Biochemist: The target is a DUF4402 domain-containing protein from Sphingomonadales: MKKFVLAAFGAAFAIPAAAAPGDTDTAQGVATAVIVAPISIVHDGGALDFGTIVPGTTGGTVVVTTAGVGSVTGDVTFVPTSTNSEDTFTVTGDANRDFNIVAGNEVMAGMSFTTDVATTGSLDASGLATVSVGGTLTVAANQAAGTYNGTYDVTVSYN

The starting minibinder is: SLPIINIIFLRNFKKAPEAKDSKEFMKYAKRMRNNLKEMREEGVDLSALDMTPEEMKEKFEEKVKEFPEEEQEEVREVLEEVYEEMEKVEAQ

Predicted complex (target, then binder):
């Protein structure tokens, strides 16, 4: 029986190892990391389409909602065959994560427009989301006839 | 996994027959046309589409017939652009 070997513990642990100069002690830490899928955004091939517009003599605006519903202010009117559309983008990334959305840098020679978009979105269980973009076009009094094309940027980032 | 442009194209392809009116149908059809142009530029083929071109044309023609007769020609013109772009993708 090794009972006397165990009884020597009273002397063996009388000096905790952490107290002696020049001795050593070791503790175990824990490390963790989380890796997420990269976020990306791709244009769906549509356009923010303000339609076919008669400018009027006082001017106004054309509004397209994020659901693609067009309306006008001032004496601006749509021609009868005019159609409107929101623009859309597909976001891919890590499933069920939220992301921030910023739209801007609107450029159009001959007129100006602004974009309207949600400031946040959420990726679904498949790591996909849709971002819908509306906007407001400013139409001058007696705006010159012609086709106006523009661009804008959409940037997404994880929260 | 599929290239993202295939996912976008297939989504627009699925939405077009669900359109409420000819304007909404043409919106998705024009998106499909533009998706096909991008697929050709990137060298992505139509293998993700589980349907023959003829089956697709029949499906879209059935939908076109639901629209007012005076609107149908414009819709078919947009569809011809889609079919032309599909042929270009198939030829690569």
């Amino acid at each position: 029986m090794k009972k006397f070997v165990l009884a020597a513990f009273g002397a063996a642990f009388a000096i905790p190892a952490a107290a002696a100069p020049g001795d050593t002690d070791t503790a175990q830490g824990v490390a963790t990391a989380v890796i997420v899928a990269p976020i990306s955004i791709v244009h769906d091939g549509g356009a923010l389409d303000f339609g076919t517009i008669v400018p009027g003599t006082t001017g106004g605006t054309v509004v397209v909602t994020t659901a693609g519903v067009g309306s006008v202010t001032g004496d601006v009117t749509f021609v009868p065959t005019s159609t409107n559309s929101e623009d859309t983008f597909t976001v891919t990334g890590d499933a069920n994560r939220d992301f921030n959305i910023v739209a801007g840098n609107e450029v159009m020679a001959g007129m100006s427009f602004t974009t309207d978009v949600a400031t946040t979105g959420s990726l679904d269980a498949s790591g996909l989301a849709t971002v819908s973009v509306g906007g407001t076009l400013t139409v001058a009094a007696n705006q010159a006839a012609g086709t106006y094309n523009g661009t804008y940027d959409v940037t997404v980032s994880y929260n | 996994s599929l290239p993202i442009i295939n996912i976008i194209f297939l989504r627009n392809f699925k939405k077009a027959p669900e359109a409420k009116d000819s304007k909404e149908f043409m919106k998705y059809a024009k998106r499909m046309r533009n998706n096909l142009k991008e697929m050709r530029e990137e060298g992505v083929d139509l293998s993700a589409l589980d349907m023959t071109p003829e089956e697709m044309k029949e499906k879209f023609e059935e939908k076109v017939k639901e629209f007012p007769e005076e609107e149908q020609e414009e819709v078919r013109e947009v569809l011809e652009e889609v079919y032309e772009e599909m042929e270009k993708v198939e030829a690569q």

Structural biologist: All structures and binding changes here are computed by a model, not measured.

Biochemist: First is I8Y. In the binder's first helix, I8 rests against the target's V42, D44 and T90. I claim this variant is predicted to bind better than the starting design. Agree or disagree?

Structural biologist: Disagree; it is predicted to bind far worse, with no reliable placement on the target. The tyrosine ring is probably too bulky for the space isoleucine fills.

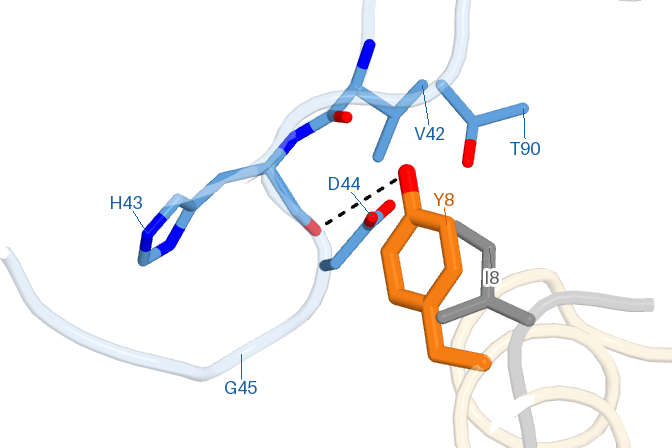
I8Y, with the old side chain in gray, the new one in orange, and target residues including V42, D44 and T90 in blue. The close-ups each come from a single predicted structure, whose polar contacts are dashed; only those that persist from model to model count as bonds in the text.

Biochemist: Next is N6F/N34D. N6, in helix 1, has no regular contact with the target. N34, in helix 2, lies against the target's G45 and hydrogen-bonds to its backbone. Does the pair make the binder less effective?

Structural biologist: No, it is predicted to be far more effective and becomes the running best. F6 also stays off the target. D34 still touches G45 but bonds to the target's G46 backbone, while the binder's R31 trades contact with G46 for a salt bridge to the target's E86. Aspartate may suit the glycine loop's exposed backbone NH groups, but neither mutation is tested alone.

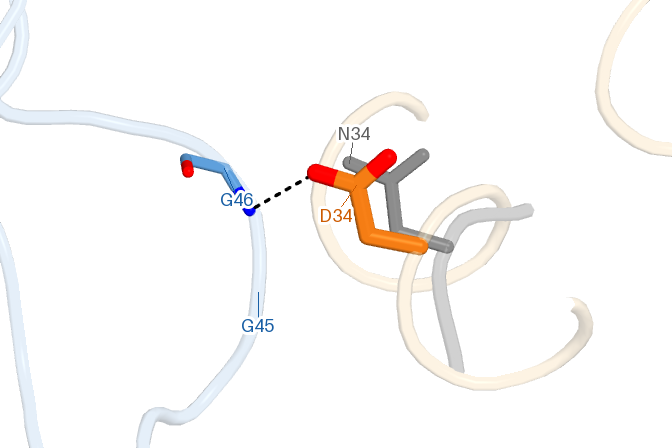
N34D beside the target's G45 and G46.

Biochemist: In that design, I4 of helix 1 touches the target's T92, and I8 its V42, D44 and T90. If we swap in I4W/I8Q, does the binder hold on any differently?

Structural biologist: Yes, its predicted hold is far weaker, and the model cannot place it with confidence. Tryptophan adds bulk and glutamine makes a nonpolar contact polar; either could be responsible.

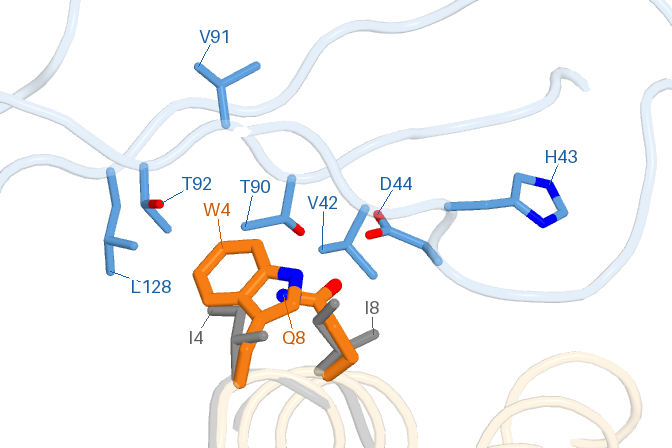
I4W/I8Q laid onto the earlier design's pose, near the target's V42, D44, T90 and T92.

Biochemist: Now I4W/K23Y. I4 touches T92 as before, while K23, in helix 2, leans on the target's T83 and bonds to its S82 backbone. Is this variant worth pursuing for binding?

Structural biologist: No, predicted binding is far worse. W4 reaches the target's T92 and L128, and Y23 touches its T83 and N84, bonding to the N84 backbone. The binder's D34 slips off the target's G45. The large rings may shift how the helices sit, though the contacts don't show which is at fault.

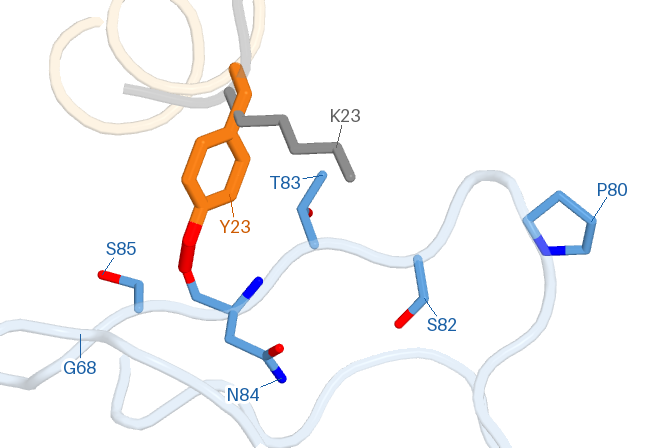
K23Y near the target's S82, T83 and N84.

Biochemist: Take R31Y/E74R. R31, in helix 2, touches the target's G45 and holds its E86 by a salt bridge and a backbone hydrogen bond. E74, in helix 4, has no lasting target contact. My claim is that this beats the running best. Agreed?

Structural biologist: No; it is expected to bind far worse, and no dependable complex emerges. I suspect R31Y, since tyrosine lacks arginine's charge and its several hydrogen-bond donors, but E74R may contribute.

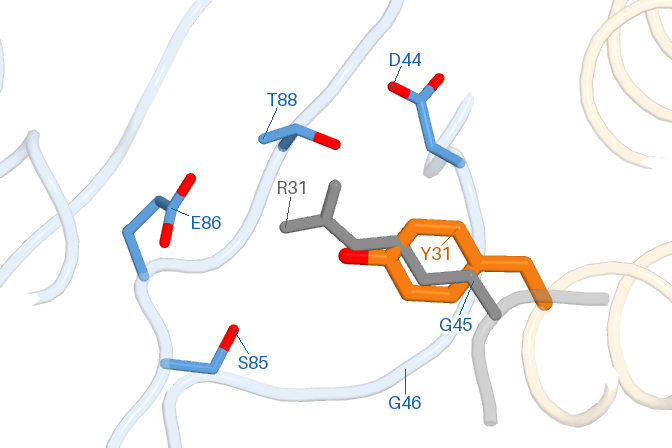
R31Y near the target's G45, E86 and T88.

Biochemist: N12 in helix 1 and N35 in helix 2 both hydrogen-bond to the backbone of the target's D44. Does N12R/N35G make the binder less effective?

Structural biologist: Yes, far less in the prediction, which leaves its position uncertain. The asparagines seem to anchor both helices to one target residue. Arginine is probably too long for that job, and glycine has no side chain to do it.

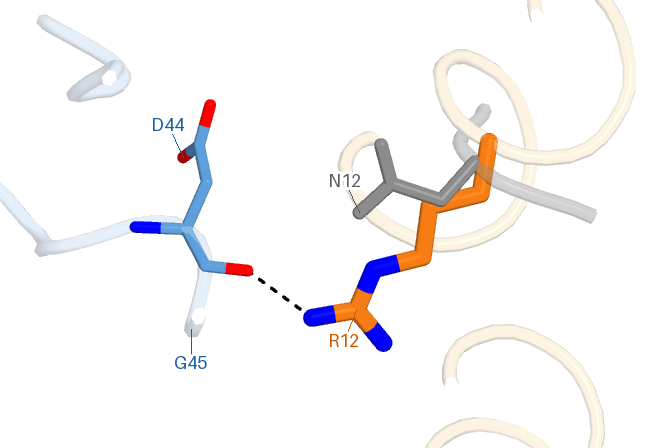
N12R beside the target's D44 and G45.

Biochemist: The binder's D34 touches the target's G45 and bonds to its G46 backbone. Does D34S change the hold?

Structural biologist: Yes, the modelled hold is far weaker, with no trustworthy arrangement. Both asparagine and aspartate bond to this loop, so serine may simply be too short.

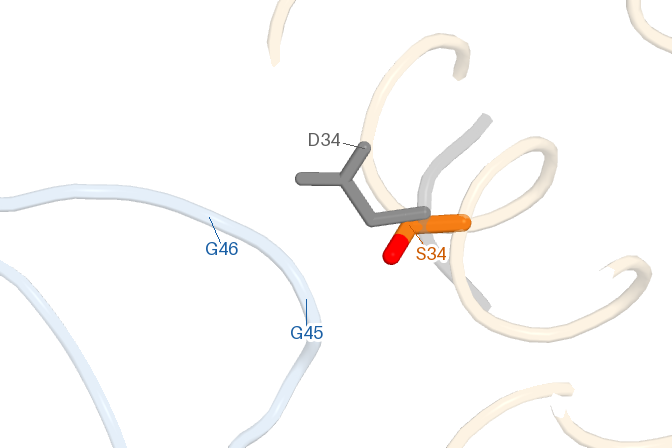
D34S beside the target's G45 and G46.

Biochemist: P17, in the binder's first helix, makes no consistent contact with the target. Is P17M worth pursuing?

Structural biologist: Yes, it is predicted to bind better, so the running best is now N6F/P17M/N34D. M17 doesn't engage the target either. The binder's R31 gains a hydrogen bond to the target's T88, while D34 stops resting on G45. Removing a rigid proline may let the helices settle differently, but the contacts offer no direct explanation.

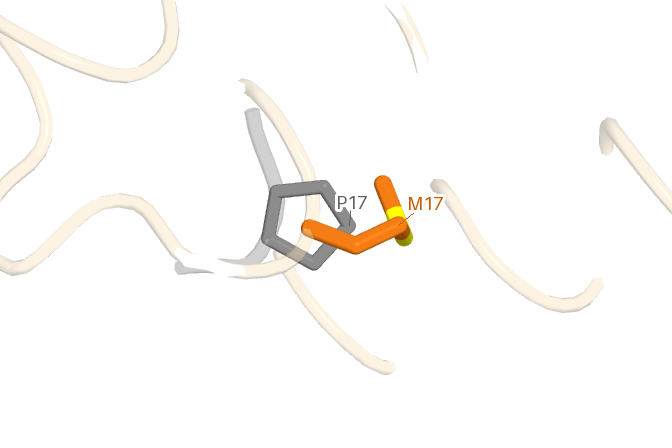
P17M, with no target residue close enough to be drawn.

Biochemist: R31 now touches the target's G45 and bonds to its T88 and the E86 backbone. I claim R31I improves on the running best. Agree or disagree?

Structural biologist: Disagree; computed binding is far worse, and the model finds no convincing fit. This single mutation shows that the arginine matters, probably because a short, nonpolar side chain cannot reach or bond to those partners.

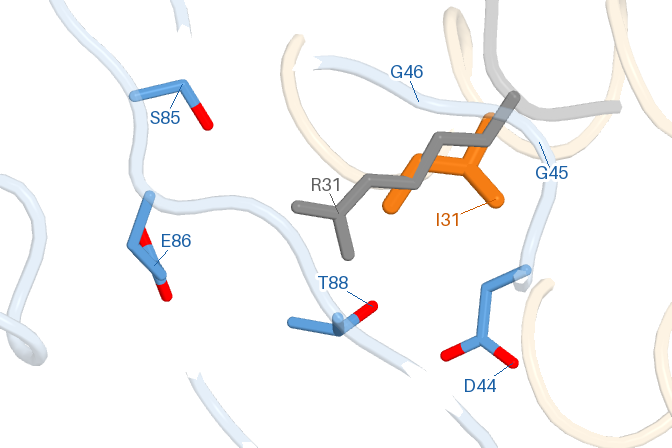
R31I near the target's G45, E86 and T88.

Biochemist: Back to the binder's N12 and its bond to the target's D44 backbone. Does N12H make binding less effective?

Structural biologist: Yes, far less, by prediction. H12 sits against D44 without the hydrogen bond, and the binder's I8 loses the target's V42. The ring apparently cannot reproduce the amide's geometry.

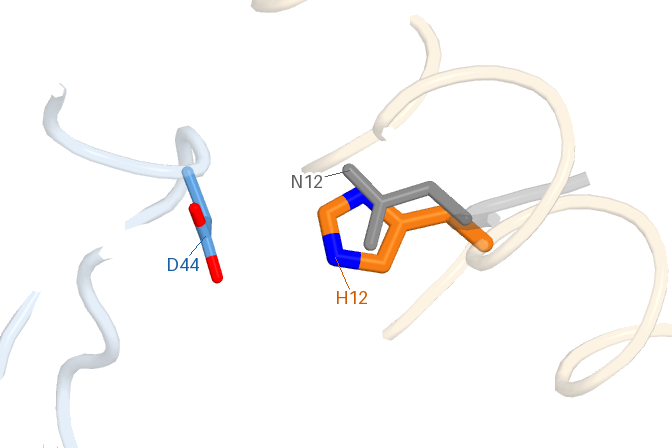
N12H beside the target's D44.

Biochemist: R31L/N35I changes the binder's R31, which contacts the target's G45, E86 and T88, and N35, which bonds to the D44 backbone. Does it hold on any differently?

Structural biologist: Yes, it is expected to hold far more weakly, and its placement is unreliable. Neither new side chain can hydrogen-bond. That fits the R31I result, but leaves the cost of N35I unknown.

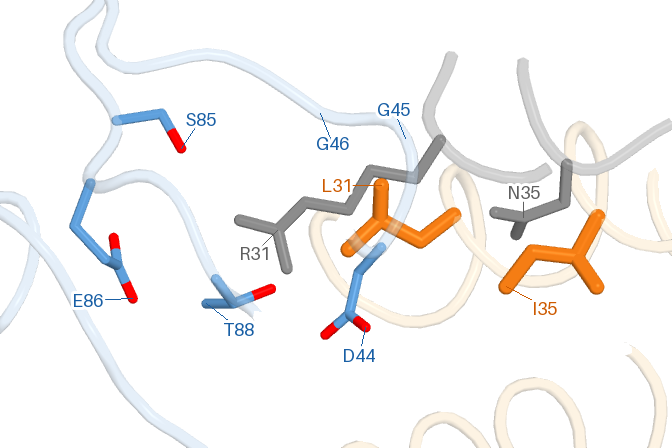
R31L/N35I near the target's D44, G45, E86 and T88.

Biochemist: R11, in helix 1, forms a salt bridge with the target's D44 and a hydrogen bond with its T90. Neighboring N12 bonds to the D44 backbone. Is R11T/N12H worth pursuing?

Structural biologist: No, it is predicted to bind far worse, without a credible docked position. N12H alone is already costly but still docks, so losing the salt bridge probably compounds the damage.

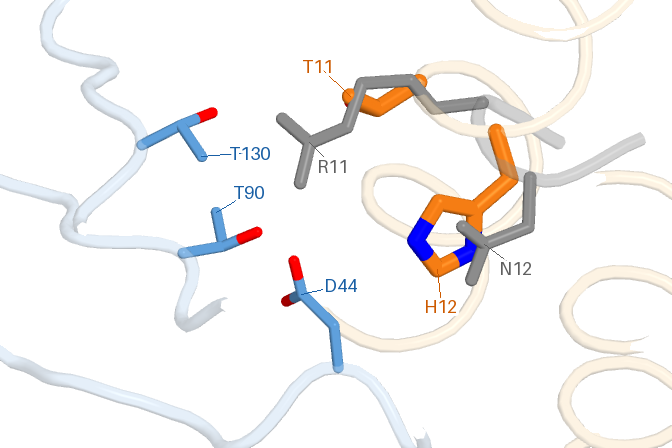
R11T/N12H near the target's D44 and T90.

Biochemist: N12D keeps the shape of the asparagine that bonds to the target's D44 backbone. I claim it binds better than the running best. Do you agree?

Structural biologist: I disagree; modelled binding is far worse. D12 only grazes D44. The binder's I4 gains the target's V42, and R31 gives up the E86 backbone while forming a salt bridge with D44. Aspartate lacks the amide's hydrogen-bond donor and brings a negative charge near D44, so shape alone seems insufficient.

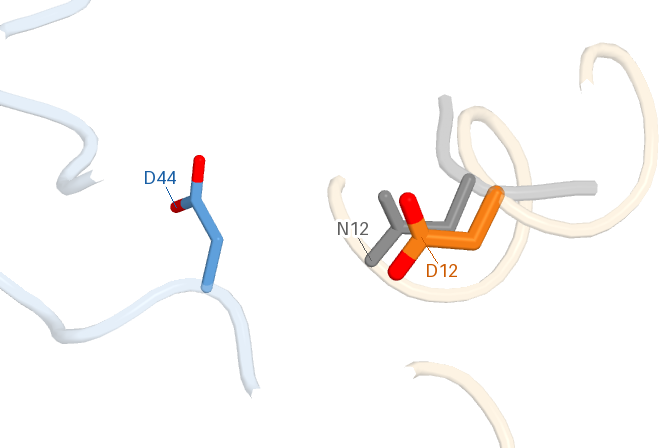
N12D beside the target's D44.

Biochemist: The binder's I8 still nestles against the target's V42, D44 and T90. Does I8F make it less effective?

Structural biologist: Yes, far less in the model, which settles on no clear binding mode. Phenylalanine lacks tyrosine's hydroxyl yet fares similarly, suggesting that the ring itself doesn't fit.

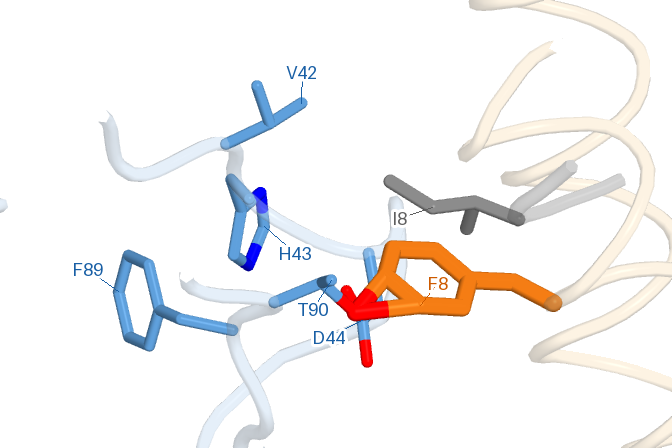
I8F near the target's V42, D44 and T90.

Biochemist: Consider R11Y/E38Q. R11 bonds to the target's D44 and T90, while E38, in helix 2, just brushes its V42. Does the hold change?

Structural biologist: Yes, it is predicted to weaken, though less severely than with I8F. Y11 keeps no regular contact, Q38 skims the target's V42 and H43, and the binder's R31 loses the E86 backbone. Losing R11's bonds is the likelier cause, although the mutations aren't separated.

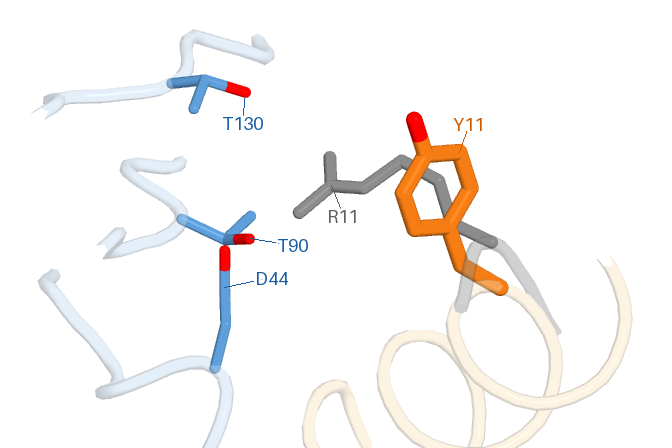
R11Y near the target's D44 and T90.

Biochemist: In the running best, I4 lies against the target's T90 and T92. Is I4V worth pursuing?

Structural biologist: Not for binding; the prediction is about unchanged, so I4 stays. V4 keeps T92 and touches the target's V42 in place of T90. A slightly smaller branched side chain seems to cover this strand surface equally well.

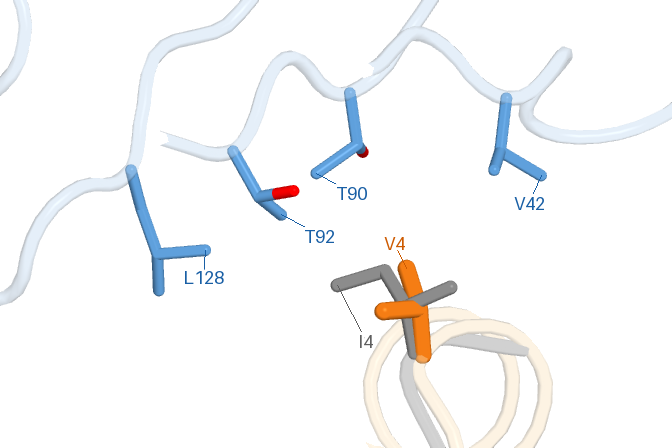
I4V near the target's V42, T90 and T92.

Biochemist: The binder's K23 rests on the target's T83. I claim K23R is a better binder than the running best. Agree or disagree?

Structural biologist: Disagree; it is predicted to be about equal, and K23 stays. R23 keeps T83 and bonds to the target's P80 backbone, while the binder's D34 regains G45. Both side chains are long and positive, and the added contacts bring no evident benefit.

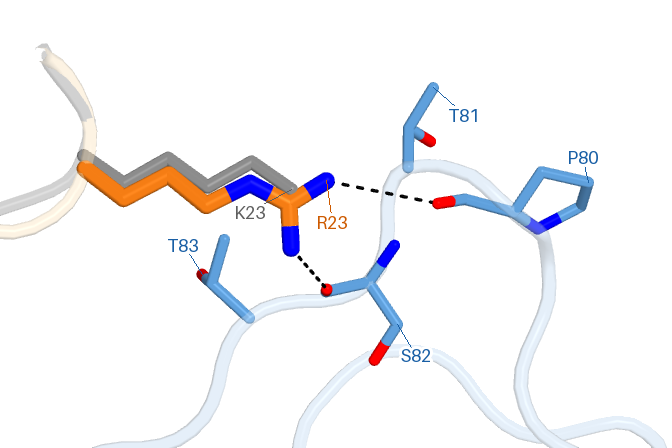
K23R near the target's P80 and T83.

Biochemist: Which design is best overall?

Structural biologist: N6F/P17M/N34D, which is predicted to bind far better than the start, with a confidently modelled interface. Its sequence is: SLPIIFIIFLRNFKKAMEAKDSKEFMKYAKRMRDNLKEMREEGVDLSALDMTPEEMKEKFEEKVKEFPEEEQEEVREVLEEVYEEMEKVEAQ

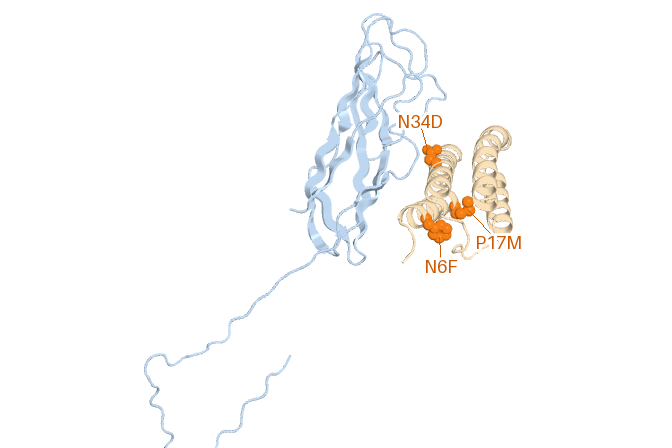
The final complex, with the target in pale blue, the binder in pale orange and the side chains that differ from the start as orange spheres.

Biochemist: What does this target want from a binder?

Structural biologist: The predictions favor compact, branched nonpolar side chains against the target's V42, T90 and T92: isoleucine at binder position 8, and isoleucine or valine at 4. Around the target's D44, they favor R11 for the salt bridge and asparagines at 12 and 35 for the backbone, though only position 12 is tested alone.

On helix 2, they favor R31 reaching the target's E86 and T88, D34 at its glycine loop, and lysine or arginine at 23 beside its T83. The binder's K27 also pairs with E86 but is never varied. F6 and M17 are retained away from the interface, with only M17's predicted benefit isolated.

The predictions argue against aromatic rings at 8, histidine or aspartate at 12, serine at 34 and nonpolar replacements for R31. Tryptophan at 4 appears only in poorly performing pairs, so it is suspect rather than ruled out.